Fitting an antibody to ribosome-associated inhibitor A

A surface rich in polar and charged side chains is hard to grip, because each group buried gives up water and needs a new partner. Ribosome-associated inhibitor A from Vibrio poses this problem across several strands and their neighbouring loops. All structures and binding outcomes here come from computation, not experiment.

The target sequence is MKLNITGKNIDVTSAIRNHIESKFKKLEKWQVDLISCQATFSEEPNKQKKFEASIRVPKGQLTASAVHEDLYVAINEVEQKLGRQLNKYSHKHEAKRGVTPIPLEEE

The starting antibody Fv is VH: QVQLQESGPGLVQPSQSLSITCTVSGFSLTSYIIHWVRQSPGKGLEWLGVIAYSGATLYNAAFISRLSISKDNSKSQVFFKMNSLQTNDTAIYFCVRDLNFSFALAYWGQGTLVTVSA VL: DVLMTQTPLSLPVSLGDQASISCRSSQTLNGGLSFPFLEWYLQKPGQSPKLLIYKASNRFSGVPDRFSGSGSGTDFTLKISRVEAADLGVYYCFQNLHDPFTFGGGTKLEIK

A model of the two together, with the target as the first chain:
């Protein structure tokens, strides 16, 4: 999965980038076409870190956010929230998985 | 250096199909997303669709019945095909690489004019 | 479809002036996040559009800091602190949250 990762007043280190990419690669297991993904993390008051992400899929956009003192915990929470949404999306759209030709009257 | 160049037929008759080839350089189609946009005097700028690095596509619903986007990664080419052209499809057609999967339209080709005229 | 309304349609200025261009969307562009799905583009005569601002306020590489974007929800503004001749042309806003993605009608920045 390819990701756009942006930090507000926080440097996106290779360690942070690698962690996000490794975690979000697990979202590919749902076998949904993931068209694009964006992520942003920022400082919040009281040493909190906010991580936000969105994934574009063929029939929607899935979003999640989390706040935690430990940015890696926030990243993991967002990945889990997106995984639950992808699970629901894949079951809702399971019959449409794998391109189906324009419907014919009968085959 | 990122470059995109559209090559199209120039003139098309009504009801015929349009085929445009976008040739890219300076990056790999296996790692980036390509959008198609057109610009016409009557409708201004219109987003038409996108092909992701994986080959997955998303089309503007107004065009989905007659638009097909495909690519050949090894040739660094993206193919745009639109059927059943009418005179109001006369426009400049652009292929565009987005900014790191954000759908911001960062790198534009110079465009190719397509005129639909009897 | 999300309607993107730009004002003014034409903005005459003198070089060195501040310019302010508004974009209003018919639906919120935040998508439940803190950043909006809104971009600004400049198209000079005879050229392709060029990305200026993404996510409402982030300048694209090579864009001078006299360009600034702001806003969230449905109301967005592009400001140019000291207009130069190179800034003349048509400015477009673009939303990429709601399918189909839509452009505004444009604002022409021109010399008075």
């Amino acid at each position: 999965m390819k990701l756009n990762i942006t930090g507000k007043n926080i440097d996106v280190t290779s360690a942070i980038r690698n962690h996000i990419e490794s975690k979000f690669k697990k979202l590919e297991k749902w076998q949904v076409d993931l068209i694009s993904c964006q992520a942003t993390f920022s400082e919040e008051p009281n040493k909190q870190k906010k991580f936000e992400a969105s994934i574009r899929v063929p029939k929607g956009q899935l979003t999640a956010s989390a706040v935690h003192e430990d940015l890696y915990v926030a990243i993991n929470e967002v990945e889990q929230k997106l995984g639950r949404q992808l699970n629901k999306y894949s079951h809702k759209h399971e019959a449409k998985r794998g391109v189906t030709p324009i419907p014919l009257e009968e085959e | 250096q990122v470059q995109l160049q559209e090559s199209g037929p120039g003139l098309v008759q009504p009801s015929q199909s349009l085929s445009i080839t976008c040739t890219v350089s300076g990056f790999s189609l296996t790692s980036y997303i390509i959008h198609w946009v057109r610009q016409s005097p009557g409708k201004g700028l219109e987003w038409l669709g996108v092909i992701a690095y994986s080959g997955a596509t998303l089309y503007n619903a107004a065009f989905i019945s007659r638009l097909s986007i495909s690519k050949d990664n090894s040739k660094s080419q993206v193919f745009f095909k639109m059927n059943s052209l009418q005179t109001n499809d006369t426009a400049i057609y652009f292929c565009v690489r987005d900014l790191n999967f954000s759908f911001a339209l960062a790198y534009w080709g110079q465009g190719t004019l397509v005129t639909v005229s009897a | 479809d999300v309607l993107m309304t730009q004002t003014p349609l034409s903005l005459p200025v003198s070089l060195g002036d501040q310019a302010s261009i508004s974009c209003r969307s018919s639906q919120t562009l935040n998508g439940g996040l803190s950043f909006p799905f809104l971009e600004w583009y400049l198209q000079k005569p005879g050229q392709s559009p060029k990305l200026l601002i993404y996510k409402a306020s982030n300048r694209f590489s090579g864009v001078p800091d006299r360009f600034s974007g702001s806003g969230s929800g449905t109301d967005f503004t592009l400001k140019i602190s000291r207009v130069e001749a190179a800034d003349l042309g048509v400015y477009y806003c673009f939303q990429n949250l709601h399918d189909p993605f839509t452009f505004g009608g444009g604002t022409k920045l021109e010399i008075k």

H: and L: mark the antibody's heavy and light chains, and unprefixed residues belong to the target. Numbering is sequential along each chain. Each round alters the current lead, initially the starting design.

What happens when L:Ser34 changes to Asn? Binding is predicted to be greatly impaired. This CDR-L1 serine hydrogen-bonds to Glu52 through both backbone and side chain. The variant cannot be placed reliably, but a larger amide may not reproduce the hydroxyl's geometry.

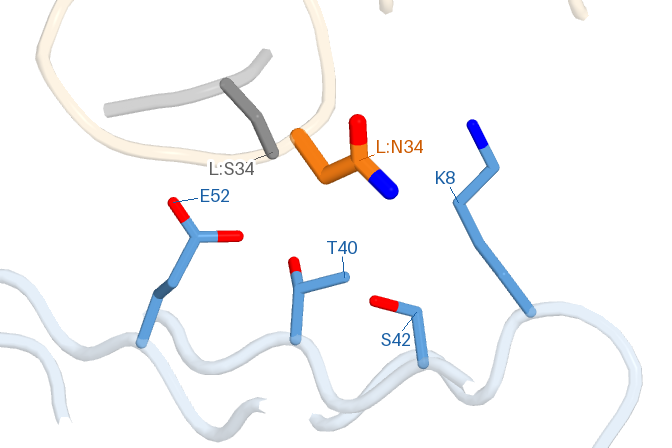
L:Ser34 to Asn near Thr40 and Glu52, with the old side chain gray, the new one orange and target residues blue. Each close-up shows one of several predicted models, with close polar atoms joined by dashes; the text follows the consensus of the predictions, so the two can differ.

How does H:Leu58 to Glu fare in CDR-H2? It is predicted to improve binding and becomes the current lead. Leucine only grazes Ile35, Arg56 and Pro58. Glutamate forms a salt bridge with Arg56, rests against Pro58 and hydrogen-bonds to the Lys59 backbone, so an acid seems to suit this basic patch.

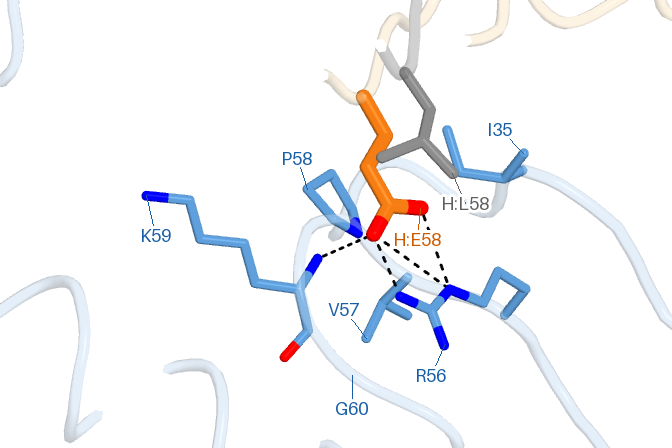
H:Leu58 to Glu beside Arg56, Pro58 and Lys59.

What follows from H:Asn100 to Tyr in CDR-H3? The change impairs predicted binding. Asparagine lies against Asn4 and bonds to it through its backbone, whereas tyrosine meets Leu3. H:Tyr53 also loses Lys2, and H:Phe101 its backbone bond to Ser36, suggesting that the ring unsettles its neighbours despite new light-chain contacts.

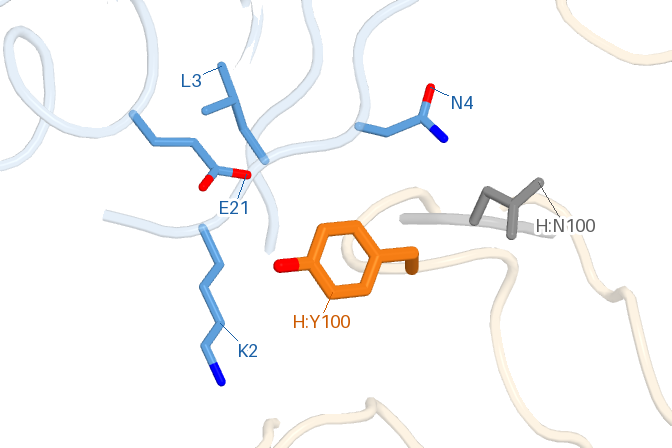
H:Asn100 to Tyr near Lys2, Leu3 and Asn4.

And L:Asp99 to Ser, in CDR-L3? Predicted binding stays about level, and the lead stands. Aspartate pairs with Arg56 and touches Lys59, while serine merely brushes Arg56. That salt bridge may be dispensable because H:Glu58 also offers the arginine a charge partner.

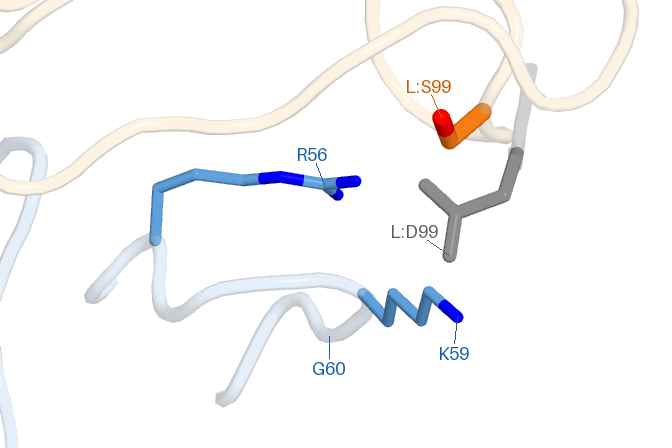
L:Asp99 to Ser with Arg56, Lys59 and Gly60.

Next door, what does L:His98 to Tyr do? It makes little difference to predicted binding and is not kept. Neither residue makes lasting contact with the target. The salt bridge from L:Asp99 to Arg56 disappears, again with no evident cost.

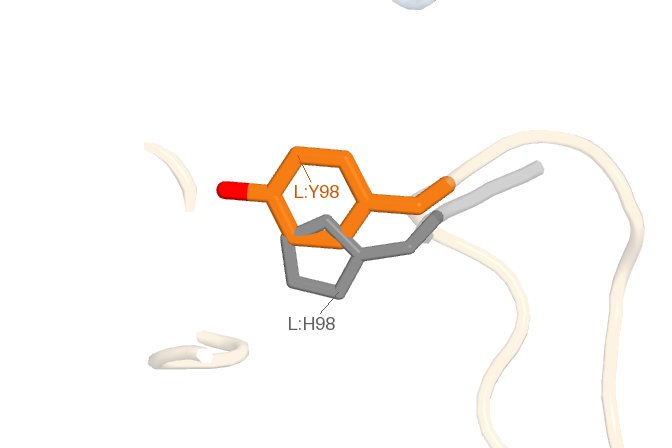
L:His98 to Tyr, with no target residue close enough to draw.

What comes of H:Phe101 to Gln in CDR-H3? Binding is predicted to remain much the same, so phenylalanine stays. Both residues lie against Lys2 and bond to Ser36 through their backbone. Glutamine adds hydrogen bonds to the Lys2 and Cys37 backbones, which may just repay the lost ring and the cost of shedding water.

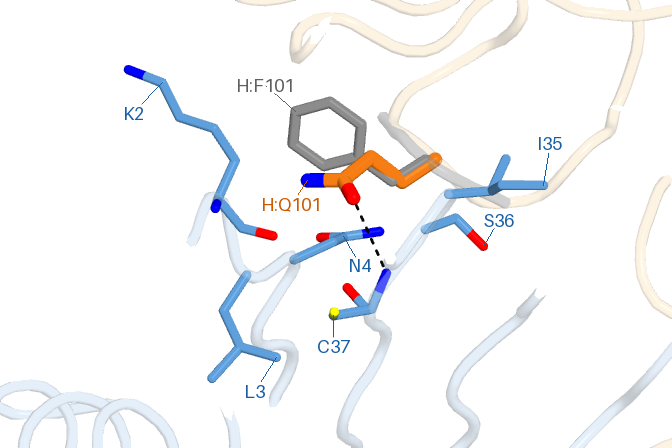
H:Phe101 to Gln among Lys2, Ser36 and Cys37.

How do H:Thr30 to Pro, H:Ile33 to Val and H:Ser102 to Pro act together? They are predicted to impair binding severely, and no dependable complex emerges. In the lead, H:Ile33 presses against Ser36, while H:Thr30 and H:Ser102 only skim Lys2 and Gln38. Prolines could distort CDR-H1 and CDR-H3, and valine shortens the reach, but no single change can be blamed.

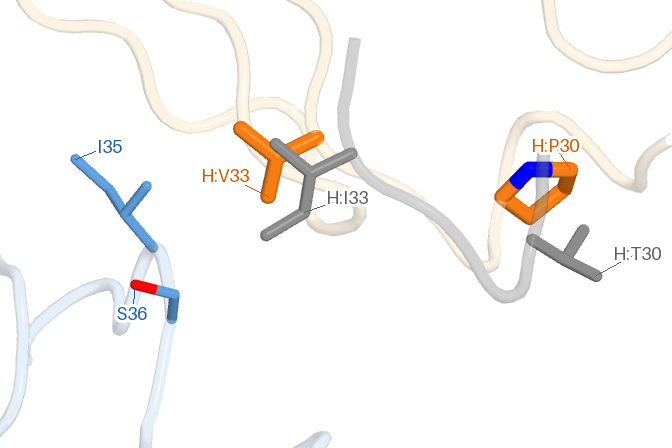
H:Ile33 to Val and H:Thr30 to Pro, with Ile35 and Ser36.

What is the effect of L:Leu97 to Thr in CDR-L3? Predicted binding falls steeply. Leucine rests on Gln61 and makes a backbone hydrogen bond to Arg56, but threonine hardly reaches either. H:Glu58 also loses its hold on Arg56, Pro58 and Lys59, so the short, branched side chain may unseat this whole corner.

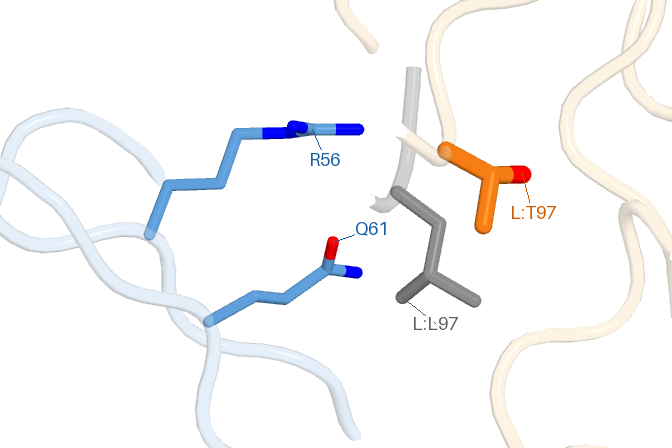
L:Leu97 to Thr near Arg56 and Gln61.

Back in CDR-L1, what about L:Phe35 to Arg? A large impairment of binding is predicted, with no trustworthy placement of the variant. The phenylalanine only brushes Thr40, so its direct contacts do not explain the loss.

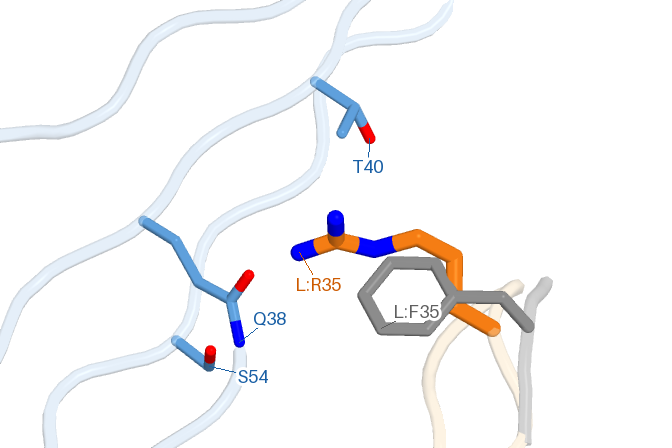
L:Phe35 to Arg, overlaid on the earlier pose with Gln38, Thr40 and Ser54.

Where does L:Leu33 to Gly lead? It is predicted to impair binding badly and leaves the docking uncertain. This CDR-L1 leucine lies across Glu52 and Thr63. Glycine has no side chain to cover that surface and may also loosen the loop.

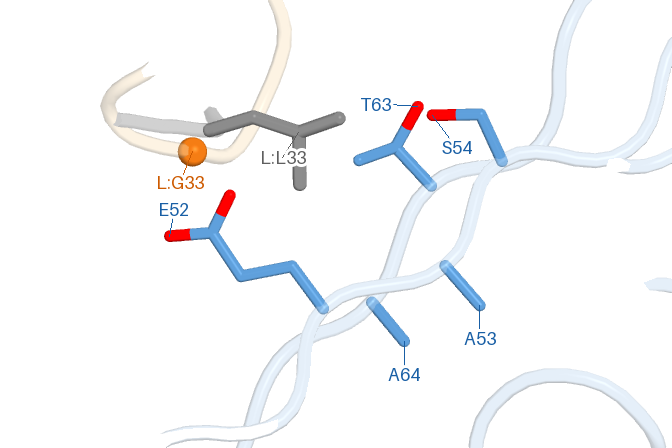
L:Leu33 to Gly near Glu52 and Thr63.

How do H:Ser54 to Asn, L:His98 to Tyr and L:Phe101 to Pro fare together? The set is predicted to improve binding, and all three enter the lead. H:Asn54 in CDR-H2 grazes Leu34 as serine did, L:Tyr98 makes no stable contact, and L:Pro101 touches Arg56 less than phenylalanine did. Elsewhere, L:Asn96 gains backbone hydrogen bonds to Arg56 and Gln61, and L:Phe37 meets Ser54. CDR-L3 may be settling differently, though no one change earns the credit.

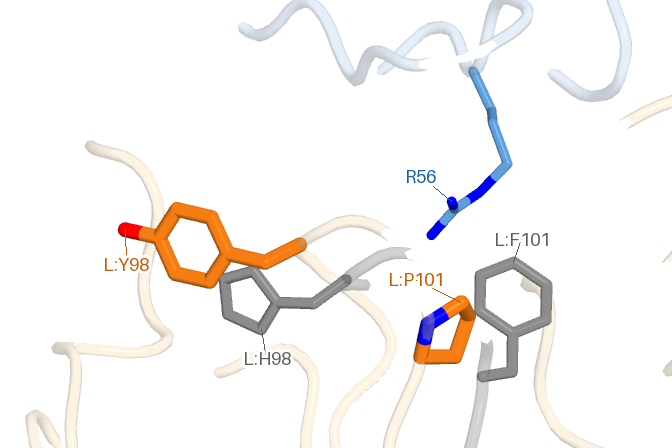
L:Phe101 to Pro and L:His98 to Tyr, with Arg56.

What does L:Lys55 to Tyr bring in CDR-L2? Predicted binding suffers heavily, and the complex cannot be modelled with confidence. Lysine hydrogen-bonds to Gln38 and Thr40. A rigid ring probably cannot reach both as the flexible amine does.

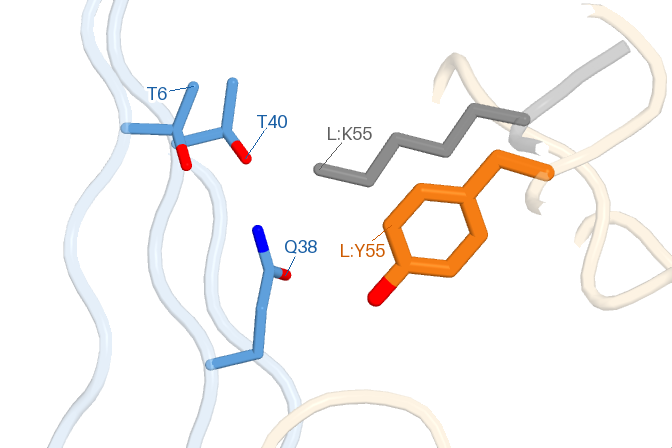
L:Lys55 to Tyr near Thr6, Gln38 and Thr40.

What if a hydroxyl is added, changing L:Phe37 to Tyr? This is predicted to impair binding sharply, with no credible pose. The CDR-L1 ring sits against Ser54 and Thr63, where an extra oxygen may clash or be buried without a partner.

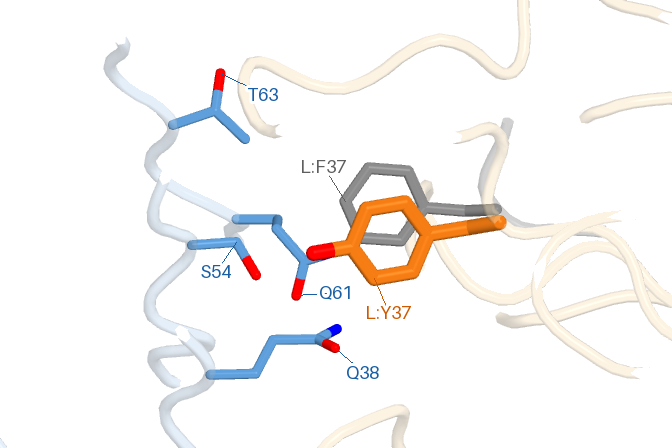
L:Phe37 to Tyr, overlaid on the earlier pose with Ser54, Gln61 and Thr63.

How does the same loop respond to L:Gly31 to Val? Predicted binding is far weaker, and the variant's position is unresolved. Glycine hydrogen-bonds to Thr63 through its backbone. Valine may obstruct that close approach or disfavor the bend it requires.

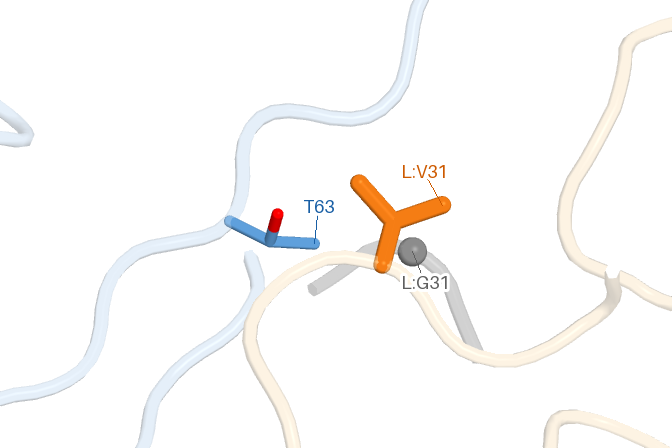
L:Gly31 to Val, overlaid on the earlier pose with Thr63.

What does L:Asp99 to Ser do in the current lead? This time it is predicted to improve binding and is carried forward. Serine gives up aspartate's salt bridge with Arg56 and bond to the Gly60 backbone, but stays against Lys59 and hydrogen-bonds to the Pro58 backbone. L:Leu97 gains a backbone-to-backbone bond with Gln61, and H:Val50 and H:Glu58 meet Ile35. Since this change was neutral earlier, its benefit seems to depend on the changes adopted in between.

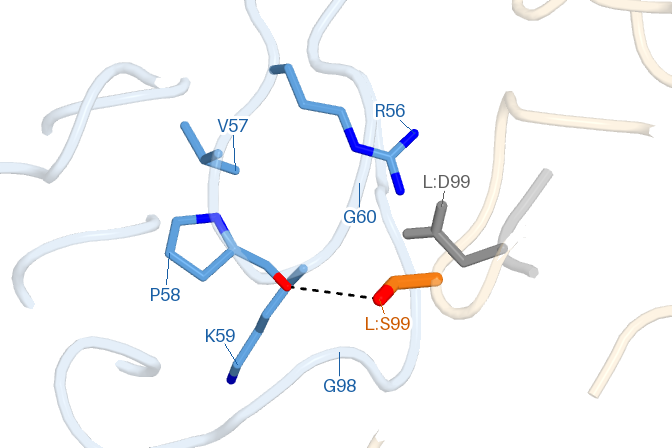
L:Asp99 to Ser beside Arg56, Pro58, Lys59 and Gly60.

What results from L:Phe35 to Gly? Binding is predicted to be strongly impaired. The ring only skims Glu52, and glycine makes no lasting contact, yet the antibody shifts. L:Gly31 and L:Leu33 leave Thr63, with the leucine moving to Lys8, Thr40 and Lys50. Taken with the arginine result, this suggests that phenylalanine supports the shape of CDR-L1.

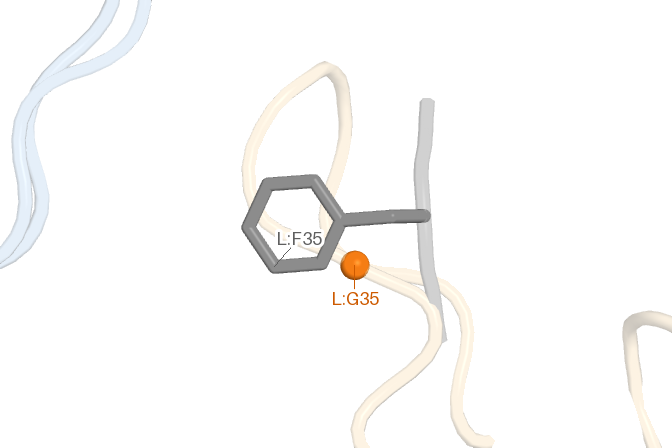
L:Phe35 to Gly, with the earlier binder overlaid on the variant's pose and no target residue close enough to draw.

How does H:Ser102 to Asp fare in CDR-H3? Predicted binding is essentially unchanged, and serine stays. Both residues graze Gln38, and aspartate also brushes Asn4. H:Asn100 gains a hydrogen bond to Asn4 while H:Phe101 loses its backbone bond to Ser36, perhaps an even trade.

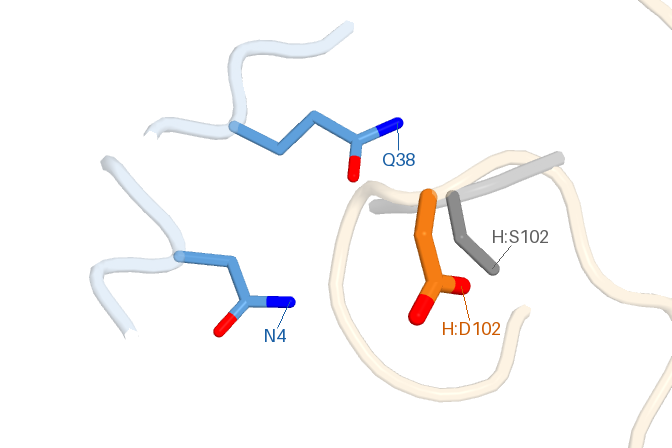
H:Ser102 to Asp near Asn4 and Gln38.

The best design overall carries H:Ser54 to Asn, H:Leu58 to Glu, L:His98 to Tyr, L:Asp99 to Ser and L:Phe101 to Pro. It is predicted to bind far better than the starting antibody, with a confidently modelled interface.

Its sequence is VH: QVQLQESGPGLVQPSQSLSITCTVSGFSLTSYIIHWVRQSPGKGLEWLGVIAYNGATEYNAAFISRLSISKDNSKSQVFFKMNSLQTNDTAIYFCVRDLNFSFALAYWGQGTLVTVSA VL: DVLMTQTPLSLPVSLGDQASISCRSSQTLNGGLSFPFLEWYLQKPGQSPKLLIYKASNRFSGVPDRFSGSGSGTDFTLKISRVEAADLGVYYCFQNLYSPPTFGGGTKLEIK

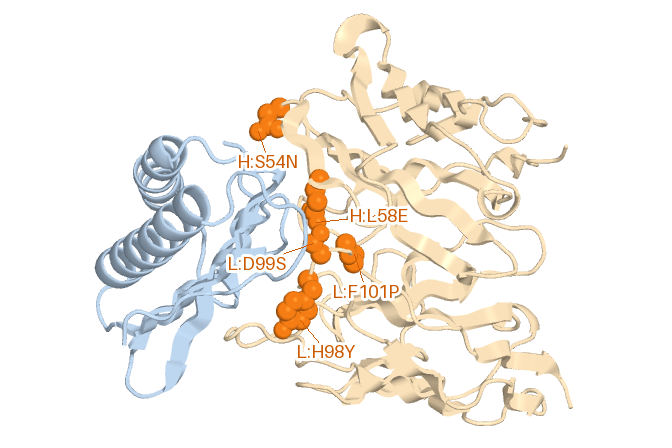
The final complex, with the target pale blue, the binder pale orange and side chains that differ from the start as orange spheres.

Around Arg56 to Gln61, the predictions favor an acid at H:58 to pair with Arg56, leucine at L:97 against Gln61, and backbone hydrogen bonds from CDR-L3. With that loop in its final form, a small hydroxyl at L:99 does better than a second acid.

Across Glu52, Ser54 and Thr63, they favor a closely preserved CDR-L1: glycine at L:31, a hydrophobic leucine at L:33, serine's short hydroxyl at L:34, and phenylalanines at L:35 and L:37. Nearby Gln38 is served by the flexible hydrogen-bond donor L:Lys55.

Elsewhere, H:Val50, H:Ala52 and H:Phe103 give Ile35 nonpolar cover, and H:Tyr53 holds Lys2, though none of these is varied. H:101 tolerates glutamine and H:102 aspartate. The predictions argue against a ring at H:100 or L:55, against the heavy-chain combination with two prolines, and against removing L:Phe35 merely because it makes little contact with the target.